User: The target is a DUF551 domain-containing protein, and the binder is a nanobody.

Target sequence: MENRWIPVSEKMPEERDSMFAKFKGTSKWKEAMFEKISKDVLVTILFKQSLFVQSAHTVDGKWKNDLLKLGGKVVAWMPLPEPYKEK

Starting nanobody: QVQLVESGGGLVQPGRSLRLSCAASGYISSSSTMAWYRQAPGKQRELVASIFDNGFTFYADSVKGRFTISRDNGKNTVYLQMNSLKPEDTAVYYCNVVSMDYWGQGTQVTVSS

This is the structural model for those sequences.
């Protein structure tokens, strides 16, 4: 069971080709597109001396989360668990 | 995990409009990219429109100028306004948060004279 926090200094989440990857290097490529994207993961974000748990993903090796726009930093991550299922 | 439910499809005549909605069961970050896809019978699912975290949009050439994607972060909802519908737009339409690999049942759009 993989429920250990992974420091970003140790490893970043695996990324896959996005649906826009096929446009890279062509005239259809647009500034807002990206080549690689990770699945959503749990993250620990350091923001104003406090630690918060949220979800985030990476795009072309860079974290995407709303707190990062305000100066937060992702310090660790781990895979999202499967959803709870009723018996 | 967020569940997405598409609605707003129907049977309409060519030239008419429909507005599709995609409601999420939970929070979707404004930093997420969201997209609409469609799949016609016997064809592969294709990207129709995307809205990026900075608000920029992308449209497939076949729908550019006729379709508009938008989002309402306060309601966890993404919309697809489809104007000047053509028979070629007939398909099941799906919405998706790009960082998630889950697909709903979709909503059927049929454009027929």
């Amino acid at each position: 069971m993989e429920n250990r926090w992974i420091p970003v200094s140790e490893k970043m989440p695996e990324e896959r080709d996005s649906m826009f990857a096929k446009f890279k290097g062509t005239s259809k490529w647009k500034e807002a597109m990206f080549e690689k994207i990770s699945k959503d993961v749990l993250v620990t974000i350091l923001f104003k001396q406090s630690l918060f748990v949220q979800s985030a993903h990476t795009v072309d090796g860079k974290w995407k989360n709303d707190l990062l726009k305000l100066g937060g930093k992702v310090v660790a991550w781990m895979p999202l668990p499967e959803p709870y299922k009723e018996k | 995990q967020v569940q997405l439910v598409e609605s707003g499809g129907g049977l309409v005549q060519p030239g008419r409009s429909l507005r599709l909605s995609c409601a999420a069961s939970g929070y979707i970050s404004s930093s997420s990219t969201m997209a609409w896809y469609r799949q016609a019978p016997g064809k592969q699912r294709e990207l129709v429109a995307s809205i990026f975290d900075n608000g920029f949009t992308f449209y497939a050439d076949s729908v550019k100028g006729r379709f508009t994607i938008s989002r309402d972060n306060g309601k966890n909802t993404v919309y697809l306004q489809m104007n000047s519908l053509k028979p070629e737009d007939t398909a099941v339409y799906y919405c998706n948060v790009v960082s998630m690999d889950y697909w709903g049942q979709g909503t059927q759009v049929t454009v027929s004279s």

What is the site like?

Model: The target offers a hydrophobic patch, including Met19, Phe20, Met33 and Phe34, along with charged residues such as Arg16, Asp40, Lys64 and Asp66. The nanobody's CDR2 covers much of the patch, CDR1 meets Asp66, and CDR3 reaches Arg16 and Asp40. Numbering runs sequentially along each chain, without an antibody scheme. All structures and binding changes here are computed, not measured.

User: What happens with serine 30 to asparagine, threonine 33 to isoleucine and phenylalanine 58 to histidine together?

Model: Predicted affinity falls sharply. Originally, binder Ser30 hydrogen bonds to target Asp66, Thr33 rests on target Phe34, and Phe58 lies against target Phe20, Phe23 and Met33. The mutant cannot be placed reliably. A more polar ring may suit the patch poorly, but no single swap can be blamed.

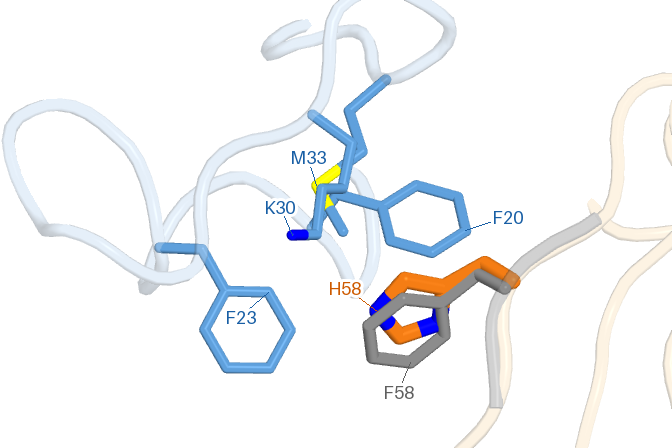
Phenylalanine 58 to histidine, overlaid on the earlier pose, with the old side chain gray, the new one orange and target Phe20, Phe23, Lys30 and Met33 blue. Throughout, dashed lines are the polar contacts of just the one model drawn; some don't hold up in repeat predictions, and the text doesn't count them.

User: What about phenylalanine 52 to tryptophan?

Model: Predicted affinity falls. The binder's phenylalanine fits among target Phe20, Ala32, Met33 and Phe34. The larger ring may crowd them, though the mutant's pose is too uncertain to tell.

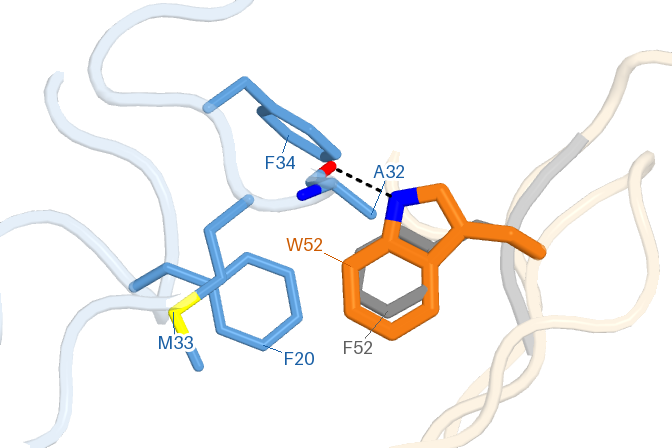
Phenylalanine 52 to tryptophan, beside target Phe20, Ala32, Met33 and Phe34.

User: And serine 99 to valine, in CDR3?

Model: This brings a fall in predicted affinity. The serine touches target Ile37 and His57 and hydrogen bonds to target Asp40 through both backbone and side chain. No dependable pose emerges for valine, but losing the hydroxyl is a plausible cost.

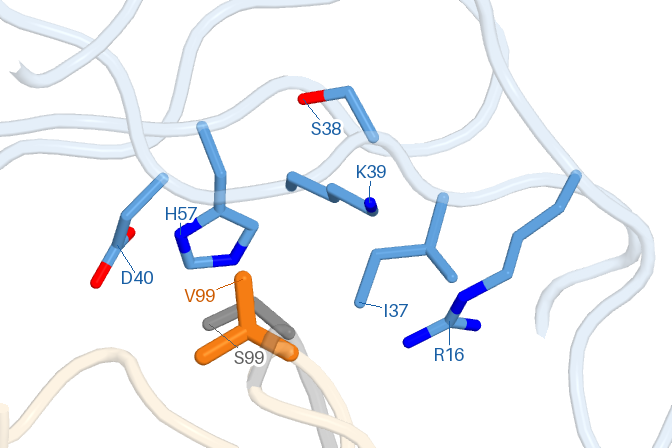
Serine 99 to valine, near target Ile37, Asp40 and His57.

User: How does serine 50 to isoleucine fare?

Model: Predicted affinity falls steeply. This small CDR2 residue sits against target Phe20. The mutant's placement is unresolved, but a branched side chain may be too bulky here, even with a hydrophobic neighbor.

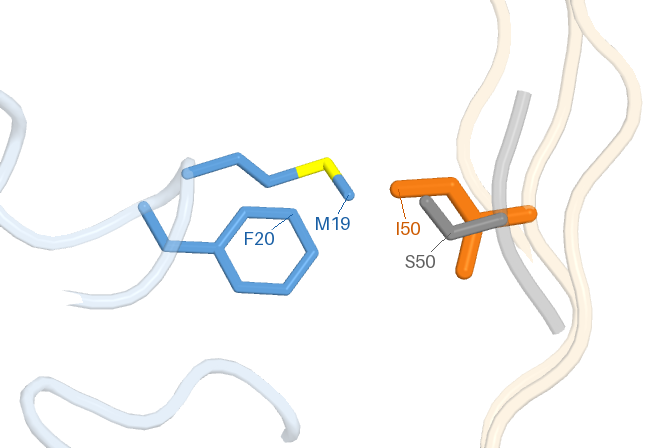
Serine 50 to isoleucine, by target Met19 and Phe20.

User: What does valine 98 to alanine do?

Model: Predicted affinity rises, making this the best design so far. In CDR3, valine contacts target Met19, Phe34 and Ile37. Alanine keeps only Met19 among those, along with the backbone hydrogen bond to target Arg16. Reduced contact does not itself explain a gain; perhaps the smaller residue lets the loop settle more comfortably. Ala98 carries forward.

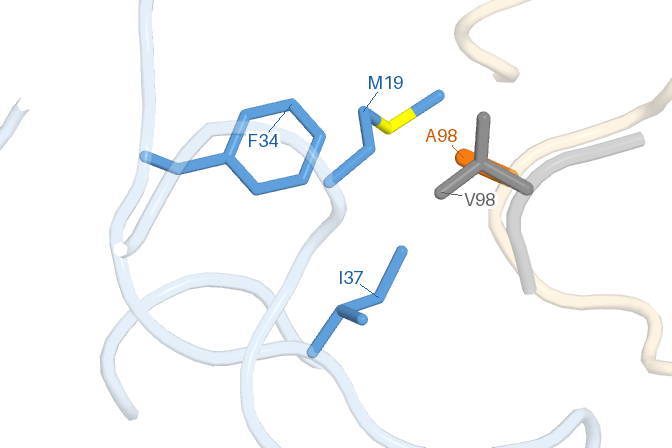
Valine 98 to alanine, with target Met19, Phe34 and Ile37.

User: On that design, what about serine 32 to arginine?

Model: Predicted affinity falls. The CDR1 serine only grazes target His57, whereas arginine forms a salt bridge with target Asp40. Binder Ser99 gains contact with target Ile37, but binder Ser31 loses target Lys64 and binder Ala98 loses target Met19. Those shifts may outweigh the new charge pair.

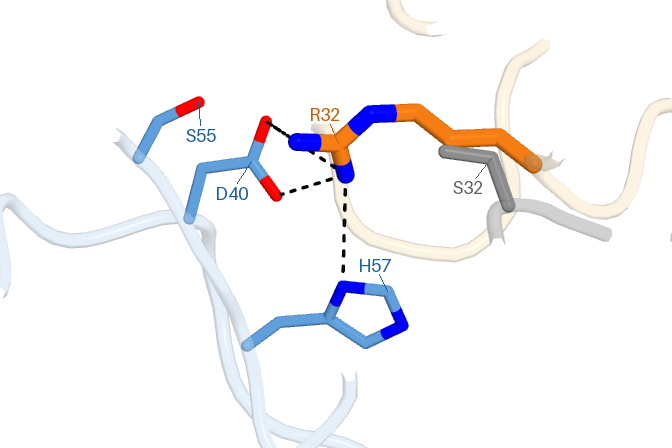
Serine 32 to arginine, near target Asp40, Ser55 and His57.

User: And tyrosine 27 to arginine?

Model: Predicted affinity is essentially unchanged. This CDR1 position trades a hydrogen bond to target Asp66 for a salt bridge with it, apparently an even exchange. The binder keeps Tyr27.

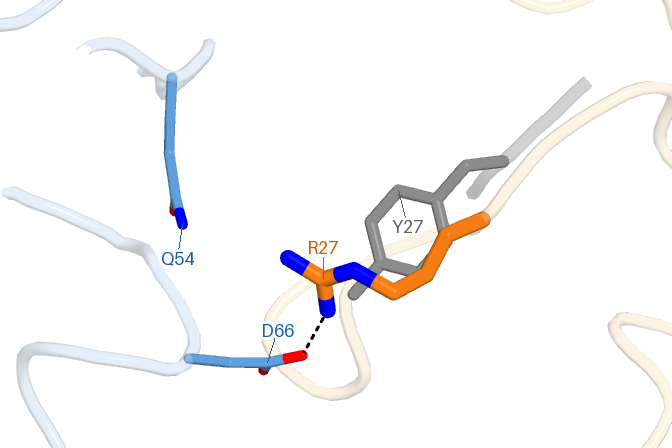
Tyrosine 27 to arginine, beside target Gln54 and Asp66.

User: What if serine 29 to phenylalanine, serine 30 to arginine and aspartate 53 to asparagine are combined?

Model: There is a large fall in predicted affinity. Both serines hydrogen bond to target Asp66, Ser30 also reaches target Lys69, and the aspartate pairs with target Lys64. Disturbing so much of this polar network may be the cause, but the mutant has no trustworthy pose and the swaps cannot be separated.

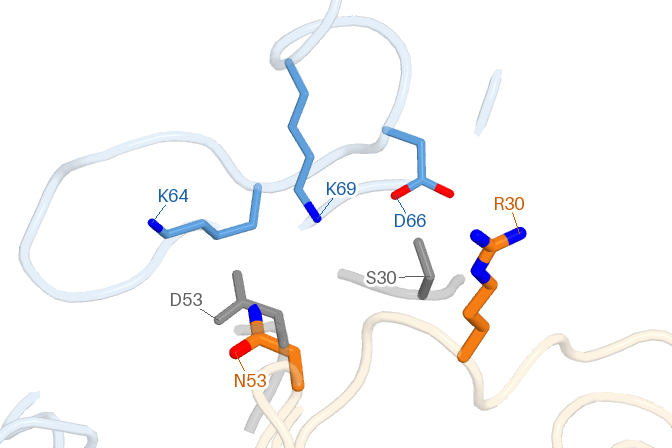
Serine 30 to arginine and aspartate 53 to asparagine, with target Lys64, Asp66 and Lys69.

User: How about serine 99 to aspartate?

Model: Predicted affinity falls. Aspartate gives up serine's contacts with target Asp40 and His57 for a salt bridge to target Arg16. Binder Ala98 loses its hold on target Arg16 and Met19, while binder Ala35 picks up Met19. An acid is probably a poor substitute for a hydroxyl beside Asp40.

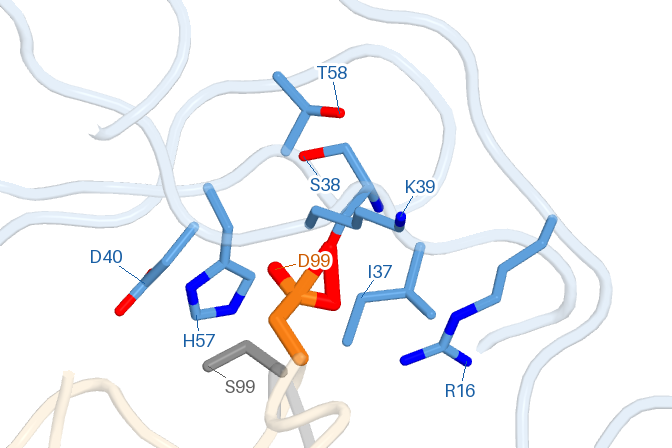
Serine 99 to aspartate, among target Arg16, Asp40 and His57.

User: And serine 50 to glycine?

Model: Here too, predicted affinity falls. Serine's contact with target Phe20 disappears, and target Met19 touches binder Ala35 instead of Ala98. Together with the isoleucine mutant, this suggests that the position needs a side chain, but a small one.

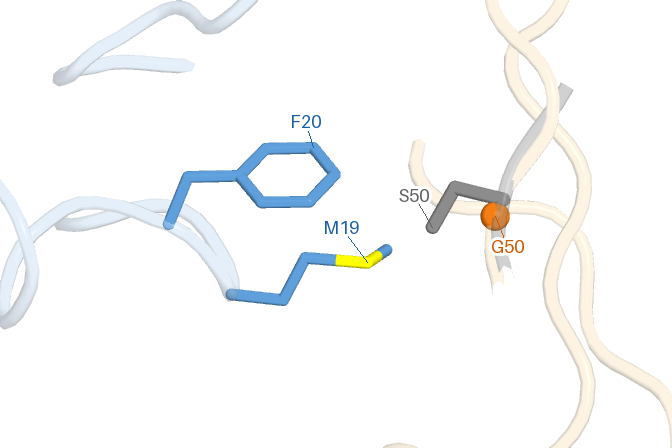
Serine 50 to glycine, next to target Met19 and Phe20.

User: What comes of tyrosine 27 to histidine, serine 50 to aspartate and phenylalanine 52 to tyrosine?

Model: Predicted affinity falls a long way. Beforehand, binder Tyr27 bonds to target Asp66, while Ser50 and Phe52 meet the hydrophobic patch around target Phe20. The new contacts are uncertain. Putting a charge and a hydroxyl against that patch could be costly, though each swap's share is unknown.

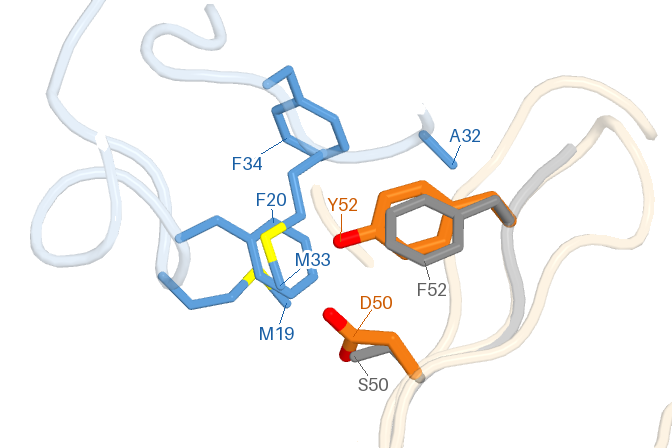
Phenylalanine 52 to tyrosine and serine 50 to aspartate, overlaid on the earlier pose near target Met19, Phe20 and Phe34.

User: What about serine 99 to isoleucine?

Model: The mutant's predicted affinity falls. Isoleucine touches target Ile37, Asp40 and His57 and makes a backbone bond to target Arg16, but loses the hydrogen bond to Asp40. On the hydrophobic patch, binder Thr33 and Ala35 gain contacts while Phe52, Phe58 and Ala98 lose some. Valine, aspartate and isoleucine all lack serine's hydroxyl, which points to its importance.

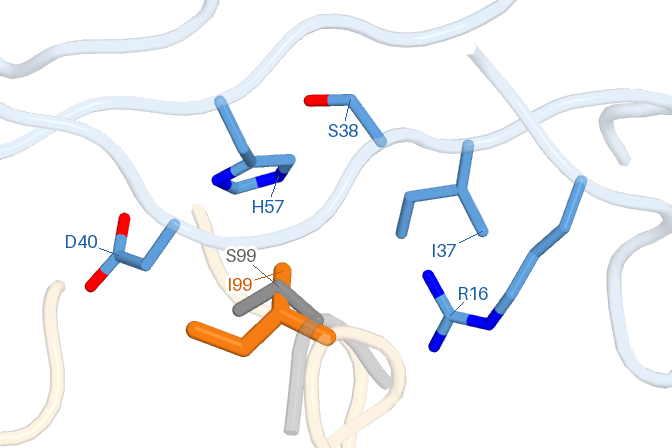
Serine 99 to isoleucine, with target Arg16, Ile37, Asp40 and His57.

User: How do serine 30 to arginine, serine 31 to tryptophan and asparagine 54 to tyrosine do together?

Model: Predicted affinity falls. Arginine replaces serine's hydrogen bonds to target Asp66 and Lys69 with a salt bridge to Asp66. Tryptophan retains target Asn65 and Asp66 but trades Lys64 for Lys69. Tyrosine also bonds to Lys69, where asparagine merely brushed target Ala32. However, binder Ser29 loses Asp66, and target Met19 shifts from binder Ala98 to Ala35. The contacts do not clearly explain the net loss.

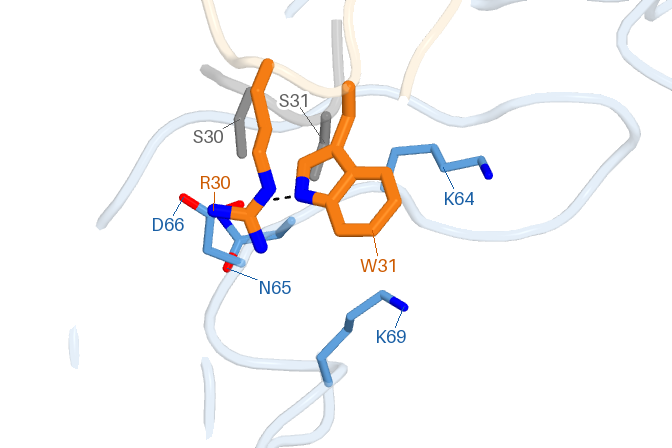
Serine 31 to tryptophan and serine 30 to arginine, by target Lys64, Asn65, Asp66 and Lys69.

User: And serine 32 to arginine, alanine 35 to leucine and serine 50 to glutamate?

Model: Predicted affinity falls heavily. Binder Ser32 and Ala35 only skim target His57 and Met19, respectively, while Ser50 lies against target Phe20. The mutant has no reliable placement. Glutamate would conflict with the apparent preference for a small residue at 50, but the other swaps may contribute.

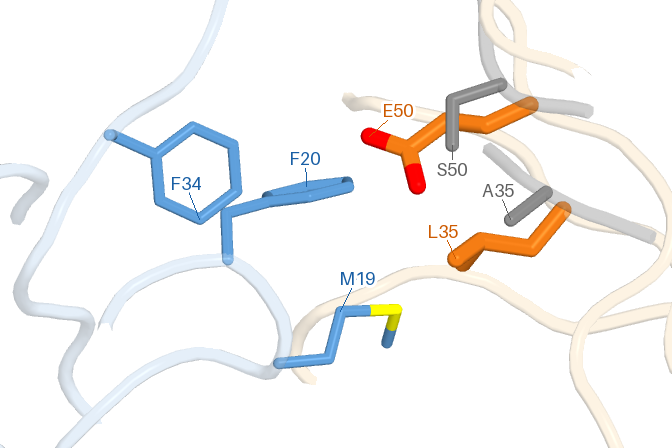
Serine 50 to glutamate and alanine 35 to leucine, near target Met19, Phe20 and Phe34.

User: What about serine 29 to phenylalanine, serine 32 to arginine and phenylalanine 52 to arginine?

Model: Predicted affinity rises, and all three swaps enter the best design so far. Binder Phe29 gives up serine's bond to target Asp66 and finds no steady partner. Arg32 forms a salt bridge with target Asp40 and a hydrogen bond to target Ser55. Arg52 covers less of the patch but keeps target Phe34 and bonds to the backbone of target Ala32, despite the like charge of target Lys64 nearby.

Elsewhere, binder Tyr27 switches from target Asp66 to Asp40, Phe56 gains target Met33, and Ser30 and Ser31 lose target Lys69 and Lys64, respectively. Since Arg32 alone is unfavorable, the gain seems to need one or both of the other swaps, perhaps through a rearranged CDR1.

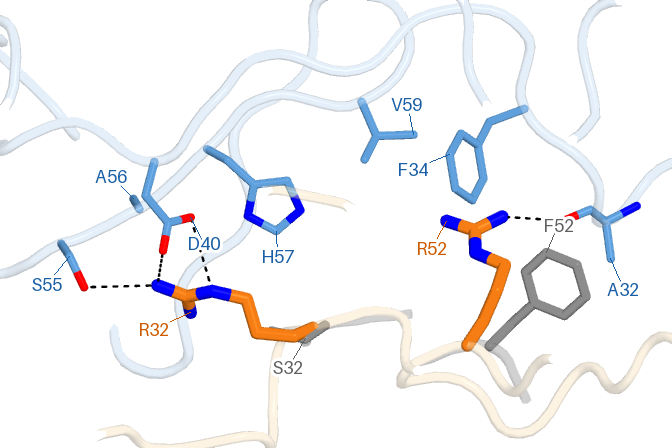
Phenylalanine 52 to arginine and serine 32 to arginine, with target Ala32, Phe34, Asp40 and Ser55.

User: From there, what does serine 30 to histidine do?

Model: Predicted affinity falls sharply. Histidine keeps a hydrogen bond to target Asp66 and also leans against it, and binder Ser31 gains a bond to the same residue. These contacts leave the fall unexplained.

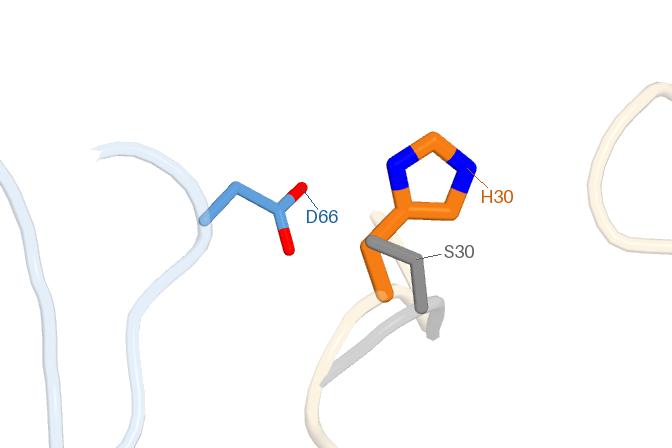
Serine 30 to histidine, beside target Asp66.

User: How about arginine 52 to phenylalanine, alanine 98 to valine and methionine 100 to arginine?

Model: The result is a steep fall in predicted affinity. Binder Phe52 and Val98 regain hydrophobic contacts but lose the hydrogen bonds to target Ala32 and Arg16. Position 100 stays at the fringe of target Arg16 and Asp40. Binder Ser30 and Ser31 add hydrogen bonds, while Tyr27 loses target Asp40 and Phe56 loses target Lys30 and Met33. The two reversions may be responsible, but neither is isolated here.

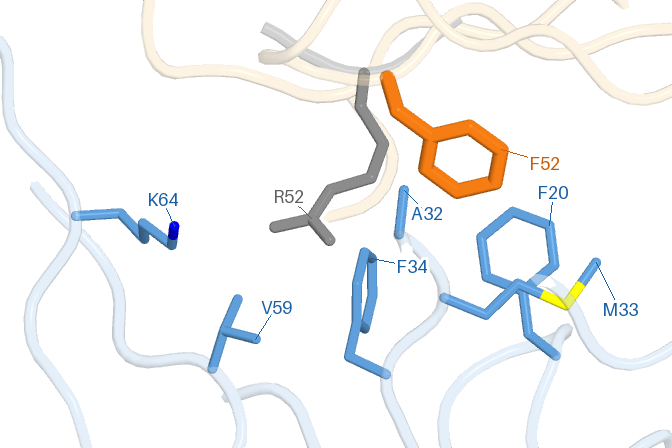
Arginine 52 to phenylalanine, among target Phe20, Ala32, Met33 and Phe34.

User: And methionine 34 to leucine?

Model: Predicted affinity rises, so Leu34 joins the best design so far. Neither side chain at this CDR1 position makes lasting contact with the target. Better support for the loop from within the nanobody is possible, but the contacts give no answer.

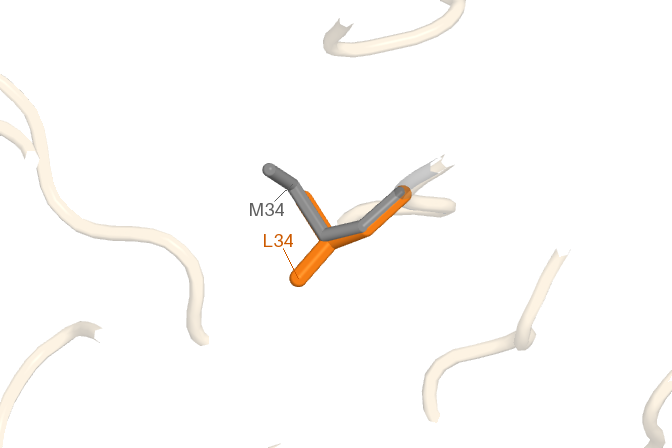
Methionine 34 to leucine, with no target residue near enough to draw.

User: What does arginine 52 to tryptophan do?

Model: Predicted affinity falls. Tryptophan keeps the contacts with target Ala32 and Phe34 and adds target Phe20 and Met33, and binder Ser50 regains Phe20. But binder Phe56 loses target Lys30 and Met33, and the binder's own Lys64 approaches the like charge of target Lys30. The bulky ring may gain its contacts at its neighbors' expense.

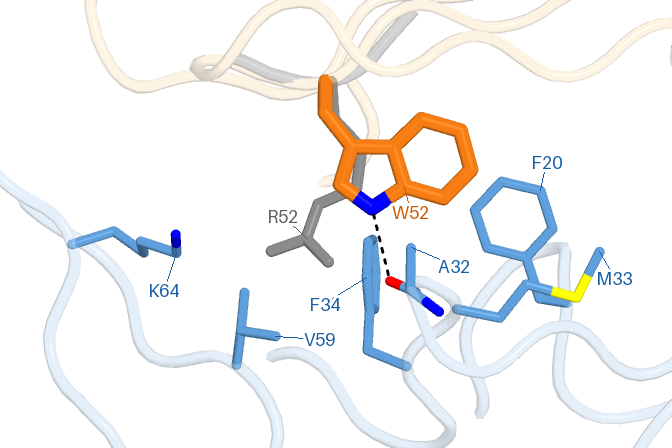
Arginine 52 to tryptophan, near target Phe20, Ala32, Met33 and Phe34.

User: Which design is best overall?

Model: It combines serine 29 to phenylalanine, serine 32 to arginine, methionine 34 to leucine, phenylalanine 52 to arginine and valine 98 to alanine. Its predicted affinity is far above the starting design's, and its interface is modelled with confidence.

Final nanobody: QVQLVESGGGLVQPGRSLRLSCAASGYIFSSRTLAWYRQAPGKQRELVASIRDNGFTFYADSVKGRFTISRDNGKNTVYLQMNSLKPEDTAVYYCNVASMDYWGQGTQVTVSS

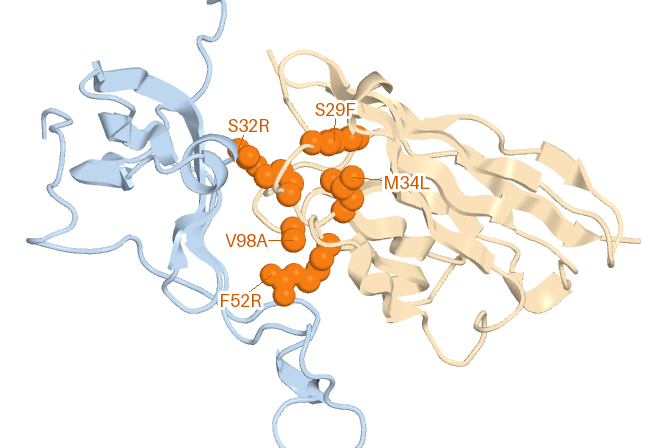
The whole final complex, with the target pale blue, the binder pale orange and side chains that differ from the start as orange spheres.

User: So what does this target want from a binder?

Model: The predictions favor hydrophobic cover for the patch, with specific polar contacts around it. Binder Phe56 and Phe58, helped by Thr33 and Leu47, cover target Met19, Phe20, Phe23, Met33 and Phe34. Binder Tyr27, Arg32 and Ser99 converge on target Asp40. The binder's acids meet the target's bases: Asp53 with Lys64, Asp61 with Lys28, and Asp101 with Arg16 and Lys39.

On the binder, the predictions prefer serine at 30, 50 and 99, alanine at 98 and leucine at 34. Arginines at 32 and 52 are favored in combination with Phe29. They disfavor tryptophan at 52, enlarging or removing the side chain at 50, and giving up the hydroxyl at 99. An added salt bridge or broader contact does not guarantee higher predicted affinity, so each is best judged alongside what it displaces.